Client: What is the target, and how does the starting design sit on it?

Consultant: The target is a bacterial protein tyrosine phosphatase, and the binder is a 74-residue minibinder. Every structure and binding outcome here is a computed prediction, not a laboratory measurement.

Target: MAKKILFVCLGNICRSPAAEGIMNALIEKNHRKGDMVCDSAGVTDWNVGSPPDARMTDHARRRGYRLAGAARQFDPATDFHRFDYIVTMDKKNLADVRALARNSEERSRIHPMTEFCRKFLTEEVPDPYYGGENGFEMVLDILEDACAGLLKHPEKTASVHDGLPTTA

Starting binder: DREARRLIRRLTYPVLLALYILGSELHRREEEQRHRGHRQGGTSPADDAEDAAIAAEMAPLQEQIAEYERIFNQ

Modelled complex:
Amino acid sequence: MAKKILFVCLGNICRSPAAEGIMNALIEKNHRKGDMVCDSAGVTDWNVGSPPDARMTDHARRRGYRLAGAARQFDPATDFHRFDYIVTMDKKNLADVRALARNSEERSRIHPMTEFCRKFLTEEVPDPYYGGENGFEMVLDILEDACAGLLKHPEKTASVHDGLPTTA
Amino acid sequence: DREARRLIRRLTYPVLLALYILGSELHRREEEQRHRGHRQGGTSPADDAEDAAIAAEMAPLQEQIAEYERIFNQ
């Protein structure tokens, strides 16, 4: 059964499309298309229909990643059930998505992106909008680390793979 | 050259992170004001003061990053 991952940021034009692009590249490189898929969405509808931010697209392209698609809004009526992991970028994104969860099962699917970091000790993937070249590059550094960790995460599927912490 | 910039970023990540968390808040505030401005127009003195306070906190962090980059690019 495929692991289904949704990356969520504020507007779905910078951080979440970059995470999706990086994750897709890792999935292909590691021959995981049969058991991993991902998508991205934004908390707001402010950018619906827009392509990824041009600056982020350029920085990602220099690293060999292709960003594509059009921004869409996170839909709590369907996305909580279509994805096993809903992965948020900053603390505000986390709080917003948690507020949309209707029960404990839906809340349990929500994870901060940096939970999967293996090299960086950081609590958030910051919005690169005002960070200039260094901002976009730092975000990509963090996302590469987190996506690599997510790819190698001991399958968090329930009983069969037993990736989730179980009580003894 | 790319290796040096990557090293600088790793060594300065806590300062960069603090800077970008503040910048994220400023960006969110501007987007909210832009959407409100389509229907209401303008900003308030309180909004301007809060934005200025955030920018003032960012300035020394930006200066610290520039200093690290100068040192490591020598």
């Amino acid at each position: 059964m495929a692991k289904k991952i949704l990356f969520v940021c504020l507007g779905n034009i910078c951080r979440s499309p970059a995470a999706e692009g990086i994750m897709n590249a890792l999935i292909e490189k590691n021959h995981r298309k049969g058991d991993m898929v991902c998508d991205s969405a934004g908390v707001t509808d402010w950018n619906v229909g827009s392509p990824p931010d041009a600056r982020m697209t350029d920085h990602a392209r220099r690293r060999g990643y292709r960003l594509a698609g059009a921004a869409r809004q996170f839909d709590p009526a369907t996305d909580f059930h279509r994805f096993d992991y809903i992965v948020t970028m900053d603390k505000k994104n986390l709080a917003d998505v948690r507020a949309l969860a209707r029960n404990s099962e839906e809340r349990s699917r929500i994870h901060p992106m940096t939970e999967f970091c293996r090299k960086f000790l950081t609590e958030e993937v910051p919005d690169p909008y005002y960070g200039g070249e260094n901002g976009f590059e730092m975000v990509l550094d963090i996302l590469e680390d987190a996506c690599a960790g997510l790819l190698k995460h001991p399958e968090k599927t329930a009983s069969v793979h037993d990736g989730l912490p179980t009580t003894a | 050259d790319r290796e040096a910039r990557r090293l600088i970023r790793r060594l300065t990540y806590p300062v960069l992170l603090a800077l970008y968390i503040l910048g994220s808040e400023l960006h969110r505030r501007e987007e909210e004001q832009r959407h409100r401005g389509h229907r209401q127009g303008g900003t308030s003195p309180a909004d301007d003061a809060e934005d200025a306070a955030i920018a003032a906190e960012m300035a020394p962090l930006q200066e610290q990053i520039a200093e690290y980059e100068r040192i490591f690019n020598q």

The binder's first helix makes most of the contacts. R9, Y13, L16 and L17 lie against the target helix bearing M138 and D141. Y20, S24, H27 and E30 follow the target loop from P126 to G131, while E31, E32 and H35 rest on the target's W46. From the binder's second helix, E69 hydrogen-bonds to target N134.

Client: We begin with Y13R+H27Y+F72Y. How does that fare?

Consultant: Predicted affinity rises sharply, and this becomes the parent, the design that further substitutions build on. Y27 lies against target D127, Y129 and Y130 as the histidine did, though without its hydrogen bond. R13 still touches target F120 and M138 but loses the tyrosine's bond to D141. Y72 reaches target M138, whereas F72 had no stable contact. Broader aromatic packing may help, but the credit cannot be divided.

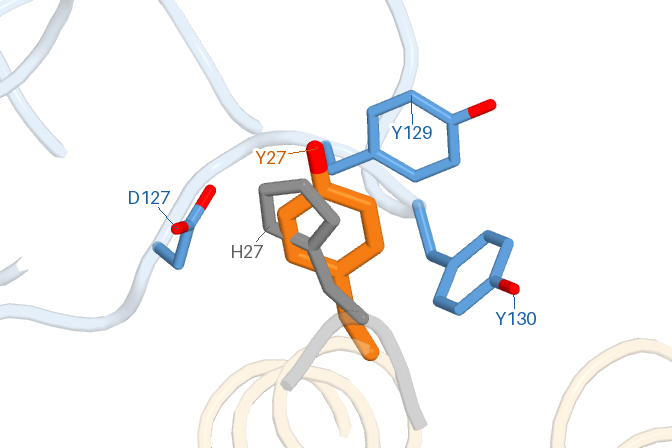
H27Y beside target D127, Y129 and Y130, with the old side chain gray, the new one orange and target residues blue. Only one of the repeated predictions is pictured each time, with dashes for its possible hydrogen bonds; the text follows the consensus of the predictions, so the two can differ.

Client: What does E32R+I65A+E69Q do?

Consultant: Predicted affinity falls steeply, and no reliable binding mode emerges. In the parent, E32 rests on target W46, E69 meets target N134, and I65 grazes target Y130. The charge changes or the loss of isoleucine's bulk could be responsible.

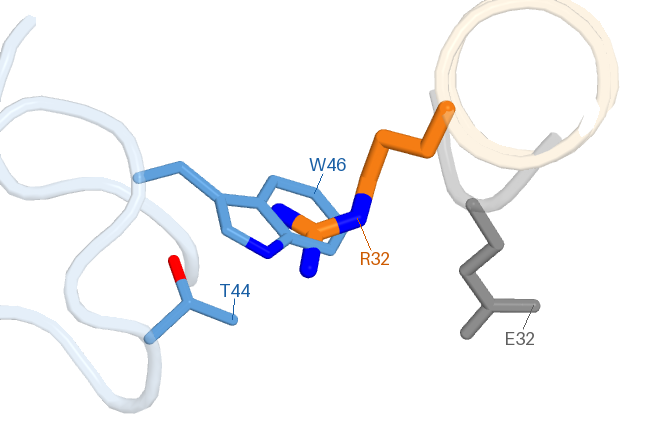
E32R near target T44 and W46, with the variant overlaid on the parent's pose.

Client: And L17T+S24A+E30L?

Consultant: There is a large fall in predicted affinity, with the binder's placement uncertain. Threonine offers less nonpolar surface than the leucine touching target M138. Alanine and leucine also lack the polar groups suited to the parent's hydrogen bonds, from S24 to the backbone of target D127 and from E30 to target Y130.

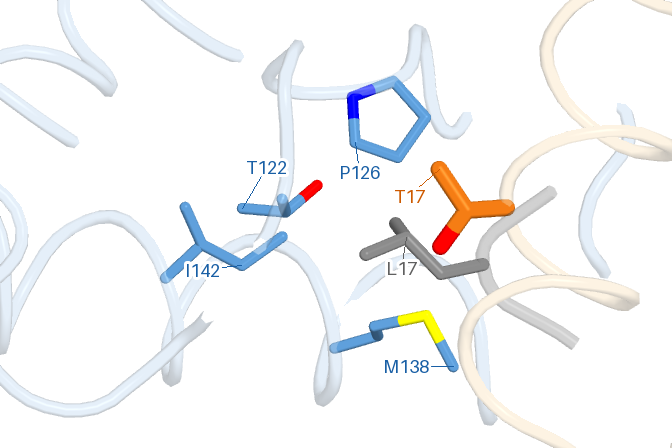
L17T among target T122, P126, M138 and I142.

Client: How about L17I+E25P+E30T?

Consultant: Predicted affinity falls far below the parent's, without a dependable pose. E25 has no regular target contact, but proline there probably disrupts the first helix. Isoleucine reshapes the side chain facing target M138, and threonine may be too short to reach target Y130.

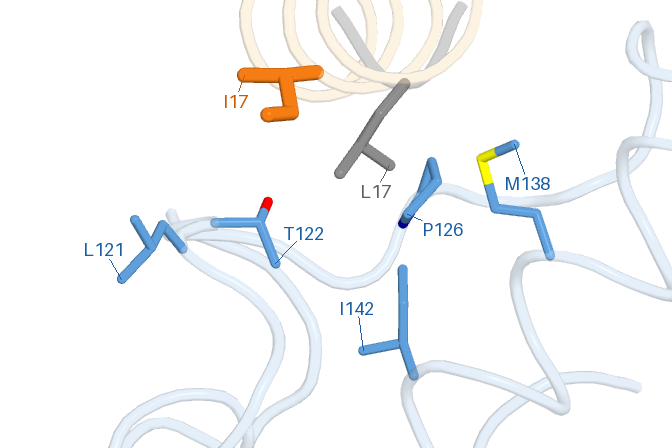
L17I near target T122, P126 and M138, superimposed on the parent's pose.

Client: What happens with R28K+H35R+Y72S?

Consultant: Predicted affinity falls heavily. K28 gives up the arginine's contact with target L10 and forms salt bridges to D90 and E124, while R35 stays on target W46. S72 no longer reaches target M138, and binder L16 loses that methionine too. Binder R13 and I21 also shed packing. The new charge pairs apparently cannot make up for these losses.

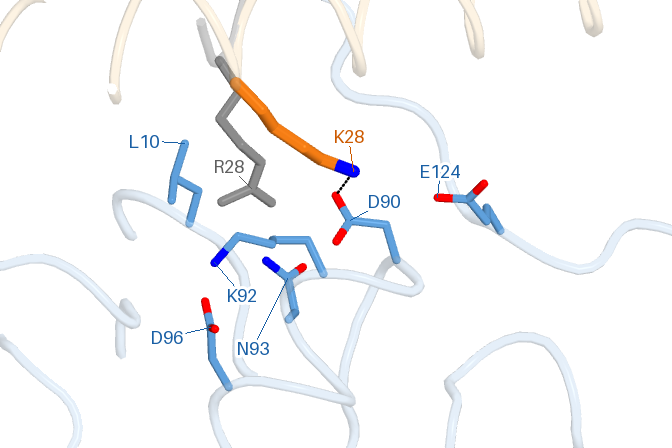
R28K with target L10, D90, K92 and E124.

Client: Where does E25Y+E30M+E32Q leave us?

Consultant: Predicted affinity falls, so the parent stands. Y25 makes no lasting contact, and Q32 sits on target W46 as the glutamate did. The clearest change is that M30 packs against target Y129, whereas E30 hydrogen-bonded to Y130. That suggests the bond matters, though this round does not isolate it.

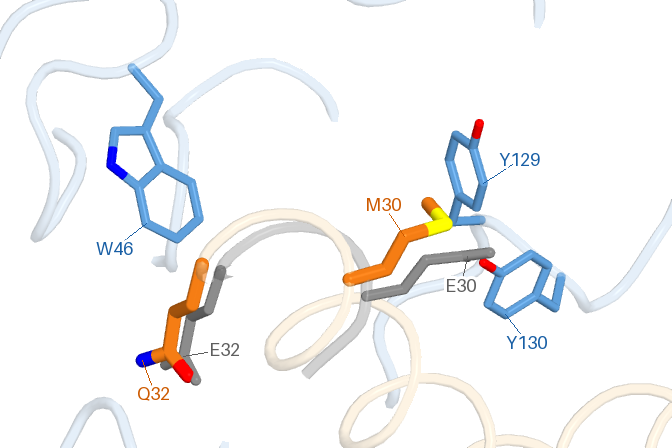
E30M and E32Q beside target W46, Y129 and Y130.

Client: What comes of I21P+R28K+E32P?

Consultant: A severe fall in predicted affinity, and no trustworthy pose. The prolines replace residues touching target E124 and W46. Proline cannot donate a helical backbone hydrogen bond, so these are likelier causes than K28, which appeared earlier in a design that still docked.

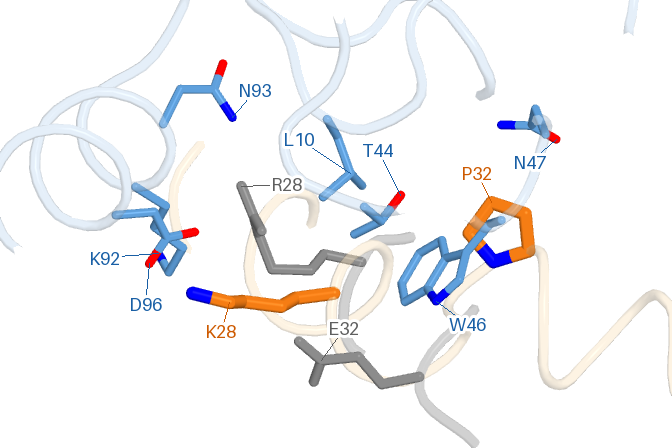
R28K and E32P near target L10, W46 and K92, placed on the parent's pose.

Client: And if we take L16F+E25S+E69A?

Consultant: Predicted affinity falls a long way, and the binder finds no convincing position. Phenylalanine may be too bulky where L16 meets target M138, and alanine removes the side chain that reaches target N134. S25 could also weaken the helix.

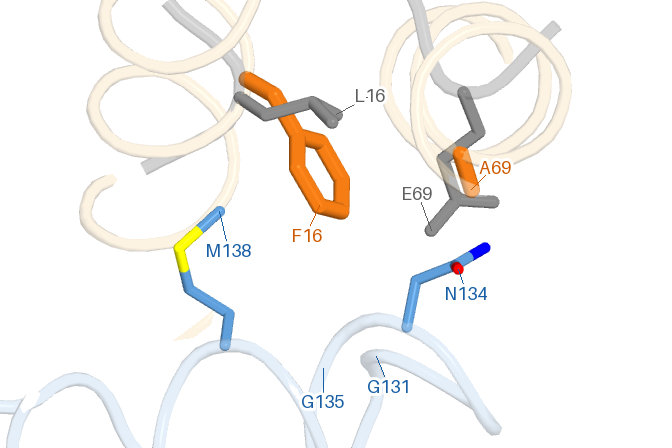
E69A and L16F with target N134, G135 and M138.

Client: How does S24R+E25Y+N73Y compare?

Consultant: Predicted affinity falls sharply, leaving the pose unresolved. S24 sits against the backbone of target D127, where arginine plausibly lacks room. Y25 has already appeared in a docked design, but Y73, replacing a residue that only brushes target N134, could contribute.

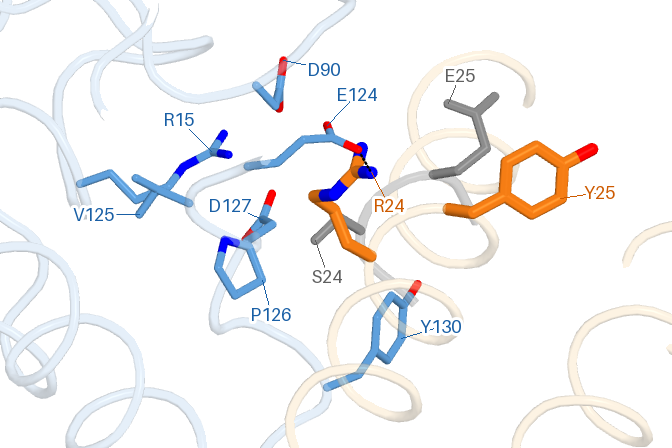
S24R and E25Y near target E124, P126 and D127.

Client: What about R13W+G23M+M58F?

Consultant: The fall in predicted affinity is large. W13 adds target I142 to the arginine's contacts with F120 and M138, and M23 presses on target Y130, which the glycine hardly touched. However, F58 loses the methionine's contact with Y130, and binder E30 loses its hydrogen bond there. Binder Y27 and E32 also leave target D127 and W46, respectively. The added bulk may unsettle the fit around the loop.

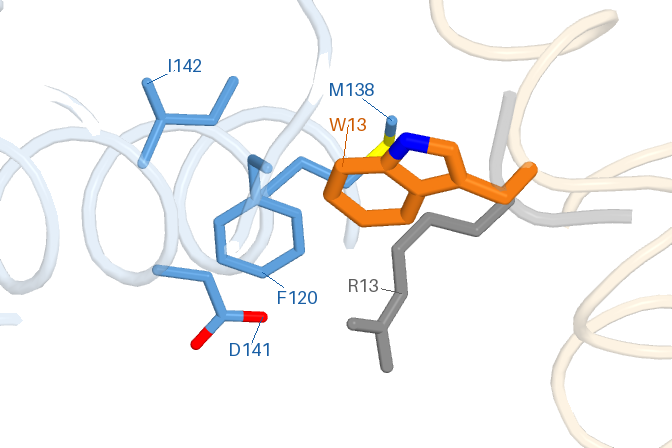
R13W among target F120, M138, D141 and I142.

Client: What is the result of Y27V+E31R+E32D?

Consultant: Predicted affinity falls drastically, with no credible pose. Valine is much smaller than the ring spanning target D127, Y129 and Y130. The other substitutions reverse a charge and shorten a side chain beside target W46, so either patch could be at fault.

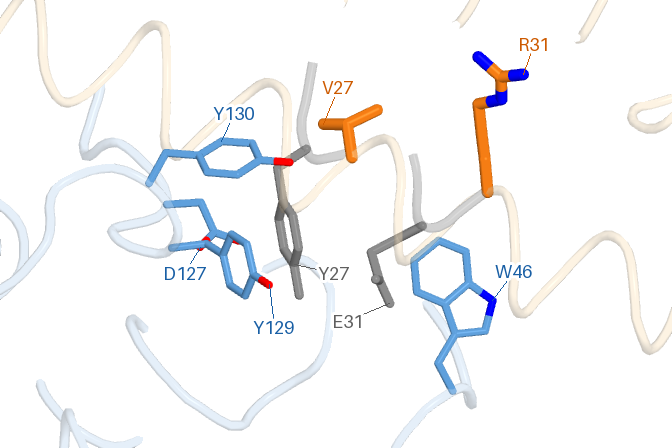
Y27V and E31R with target W46, D127, Y129 and Y130, overlaid on the parent's pose.

Client: And Y27I+R28T+E69T?

Consultant: Predicted affinity falls here too. I27 keeps the tyrosine's partners, but T28 only skims target L10 and K92, and T69 scarcely reaches target N134. Binder L16 also slips off target M138. The threonines seem too short to replace the parent's packing.

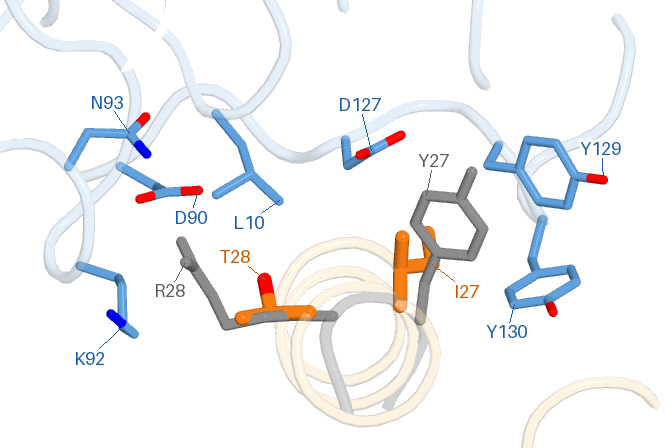
Y27I and R28T near target L10, K92, D127, Y129 and Y130.

Client: What does Y20V+I21F+E31Q give?

Consultant: Predicted affinity rises, making this the new parent. V20 keeps target P126, G131 and G135 while giving up N134 and M138. F21 adds target P126 to the isoleucine's contact with E124, and Q31 remains on target W46. Elsewhere, binder R13 leaves target F120 and forms a salt bridge with D141, L16 gains target N134, and S24 gains target P126. A smaller residue at 20 with a ring at 21 may seat the helix more snugly, though neither is tested alone.

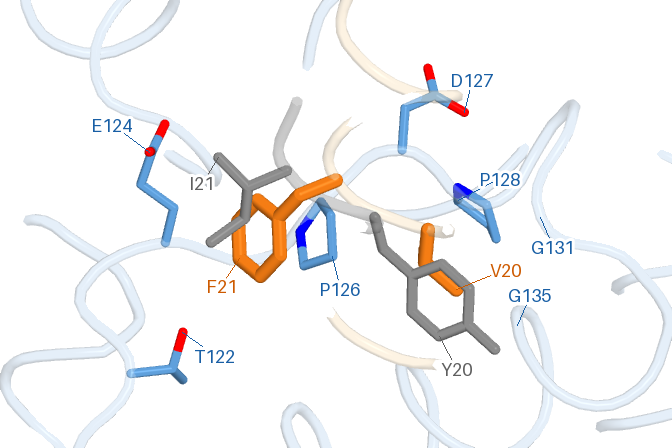
Y20V and I21F with target E124, P126, G131 and G135.

Client: How does R2E+A4E+L22Q do?

Consultant: Predicted affinity is essentially unchanged, and the parent is kept. None of these positions holds a contact with the target before or after, which probably explains their tolerance.

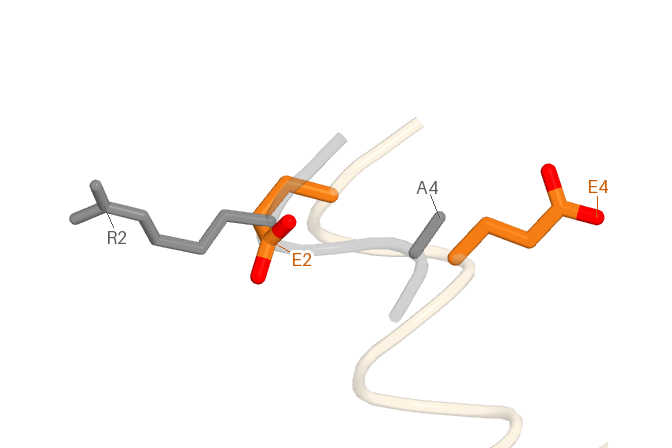
R2E and A4E, with no target residue near enough to draw.

Client: What follows from R13K+V20T+I65L?

Consultant: Predicted affinity falls steeply. K13 touches target F120 but loses M138 and the salt bridge to D141. T20, shaped like valine but polar, keeps target P126 and loses G131 and G135. L65 leaves target G131 and merely grazes N134. Binder M58, Q62 and E69 also lose contacts with the target loop, so these modest swaps together appear to loosen both helices' grip.

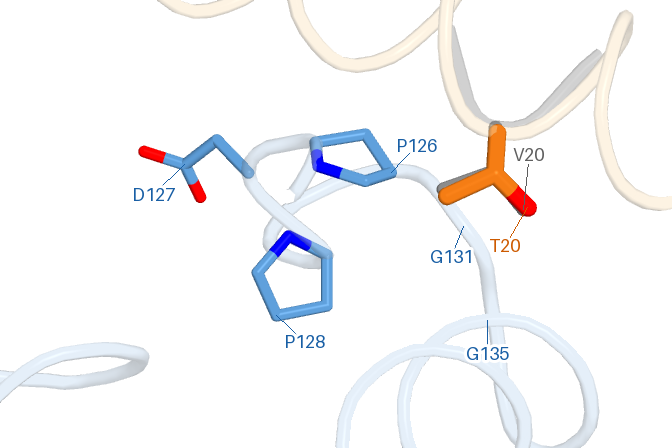
V20T beside target P126, G131 and G135.

Client: What about S24F+M58K+E69A?

Consultant: Predicted affinity falls far, and the pose becomes unreliable. Phenylalanine probably crowds the spot where S24 meets target P126 and D127. Lysine puts a charge where M58 packs on target Y130, and alanine removes the glutamate that, in this parent, hydrogen-bonds to the backbone of target E133 and N134.

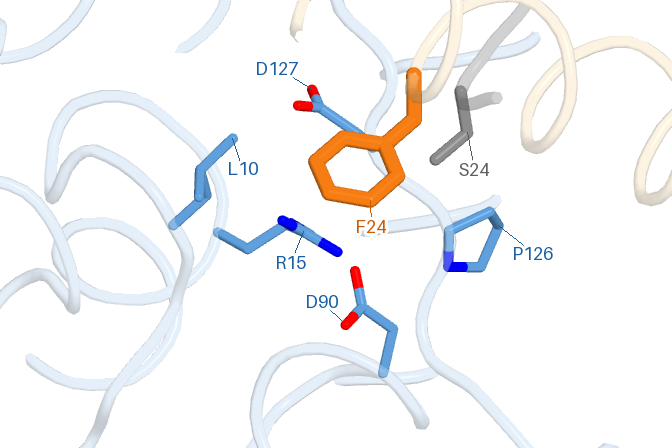
S24F near target R15, P126 and D127.

Client: And V20Y+F21H+Q62L?

Consultant: A large fall in predicted affinity, with no well-defined pose. Y20 was accommodated in earlier parents, so it is an incomplete explanation. H21 puts a smaller, more polar ring against target E124 and P126, and L62 cannot make the glutamine's hydrogen bond to the backbone of target Y130.

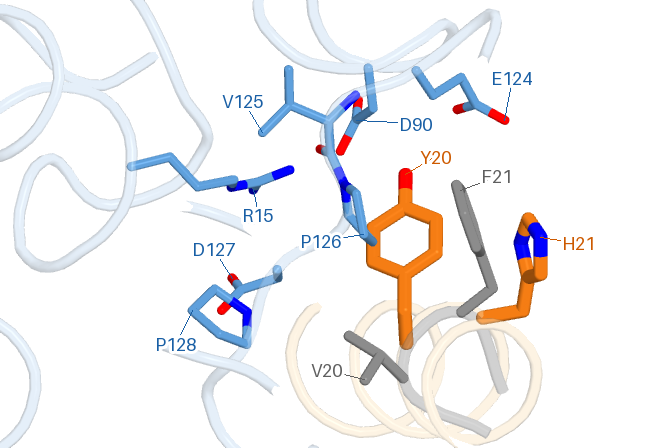
V20Y and F21H near target E124, P126 and D127, superimposed on the parent's pose.

Client: Which design is best overall?

Consultant: The one carrying Y13R+H27Y+F72Y and Y20V+I21F+E31Q. Its predicted affinity is far above the starting design's, and its interface is modelled with confidence.

Final binder: DREARRLIRRLTRPVLLALVFLGSELYRREQEQRHRGHRQGGTSPADDAEDAAIAAEMAPLQEQIAEYERIYNQ

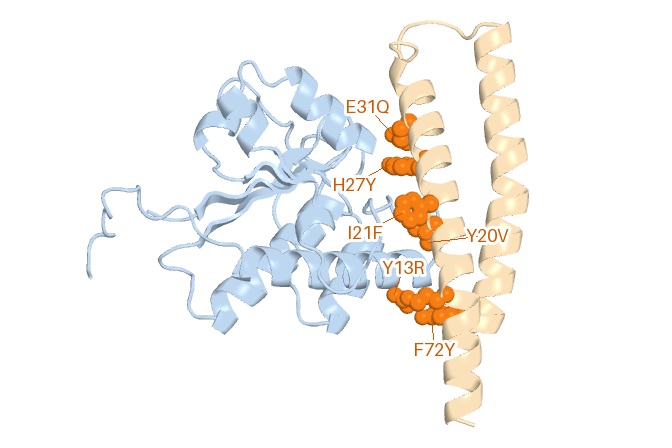
The final complex, with the target pale blue, the binder pale orange and side chains that differ from the start as orange spheres.

Client: So what does this target want from a binder?

Consultant: The predictions favor a close fit along the target loop from P126 to G132, although grouped substitutions make each preference an inference. On the binder's first helix, that means a compact nonpolar residue at 20, aromatic rings at 21 and 27, a small serine at 24 bonding to the backbone of target D127, and glutamate at 30 bonding to target Y130. The second helix supports this with nonpolar M58 and I65, and with Q62 and E69 bonding to target backbone.

Around target M138, the predictions favor leucines at binder positions 16 and 17, tyrosine at 72, and arginine at 13, which also pairs with target D141. Binder R28 reaches target K92 despite their like charges, while Q31 and H35 cover target W46. Positions 2, 4 and 22 appear tolerant.

The predictions argue against prolines in the first helix, bulk at 24, shorter side chains at 69, losing the hydrogen bond at 30, and gaining salt bridges or bulky contacts at the expense of existing packing.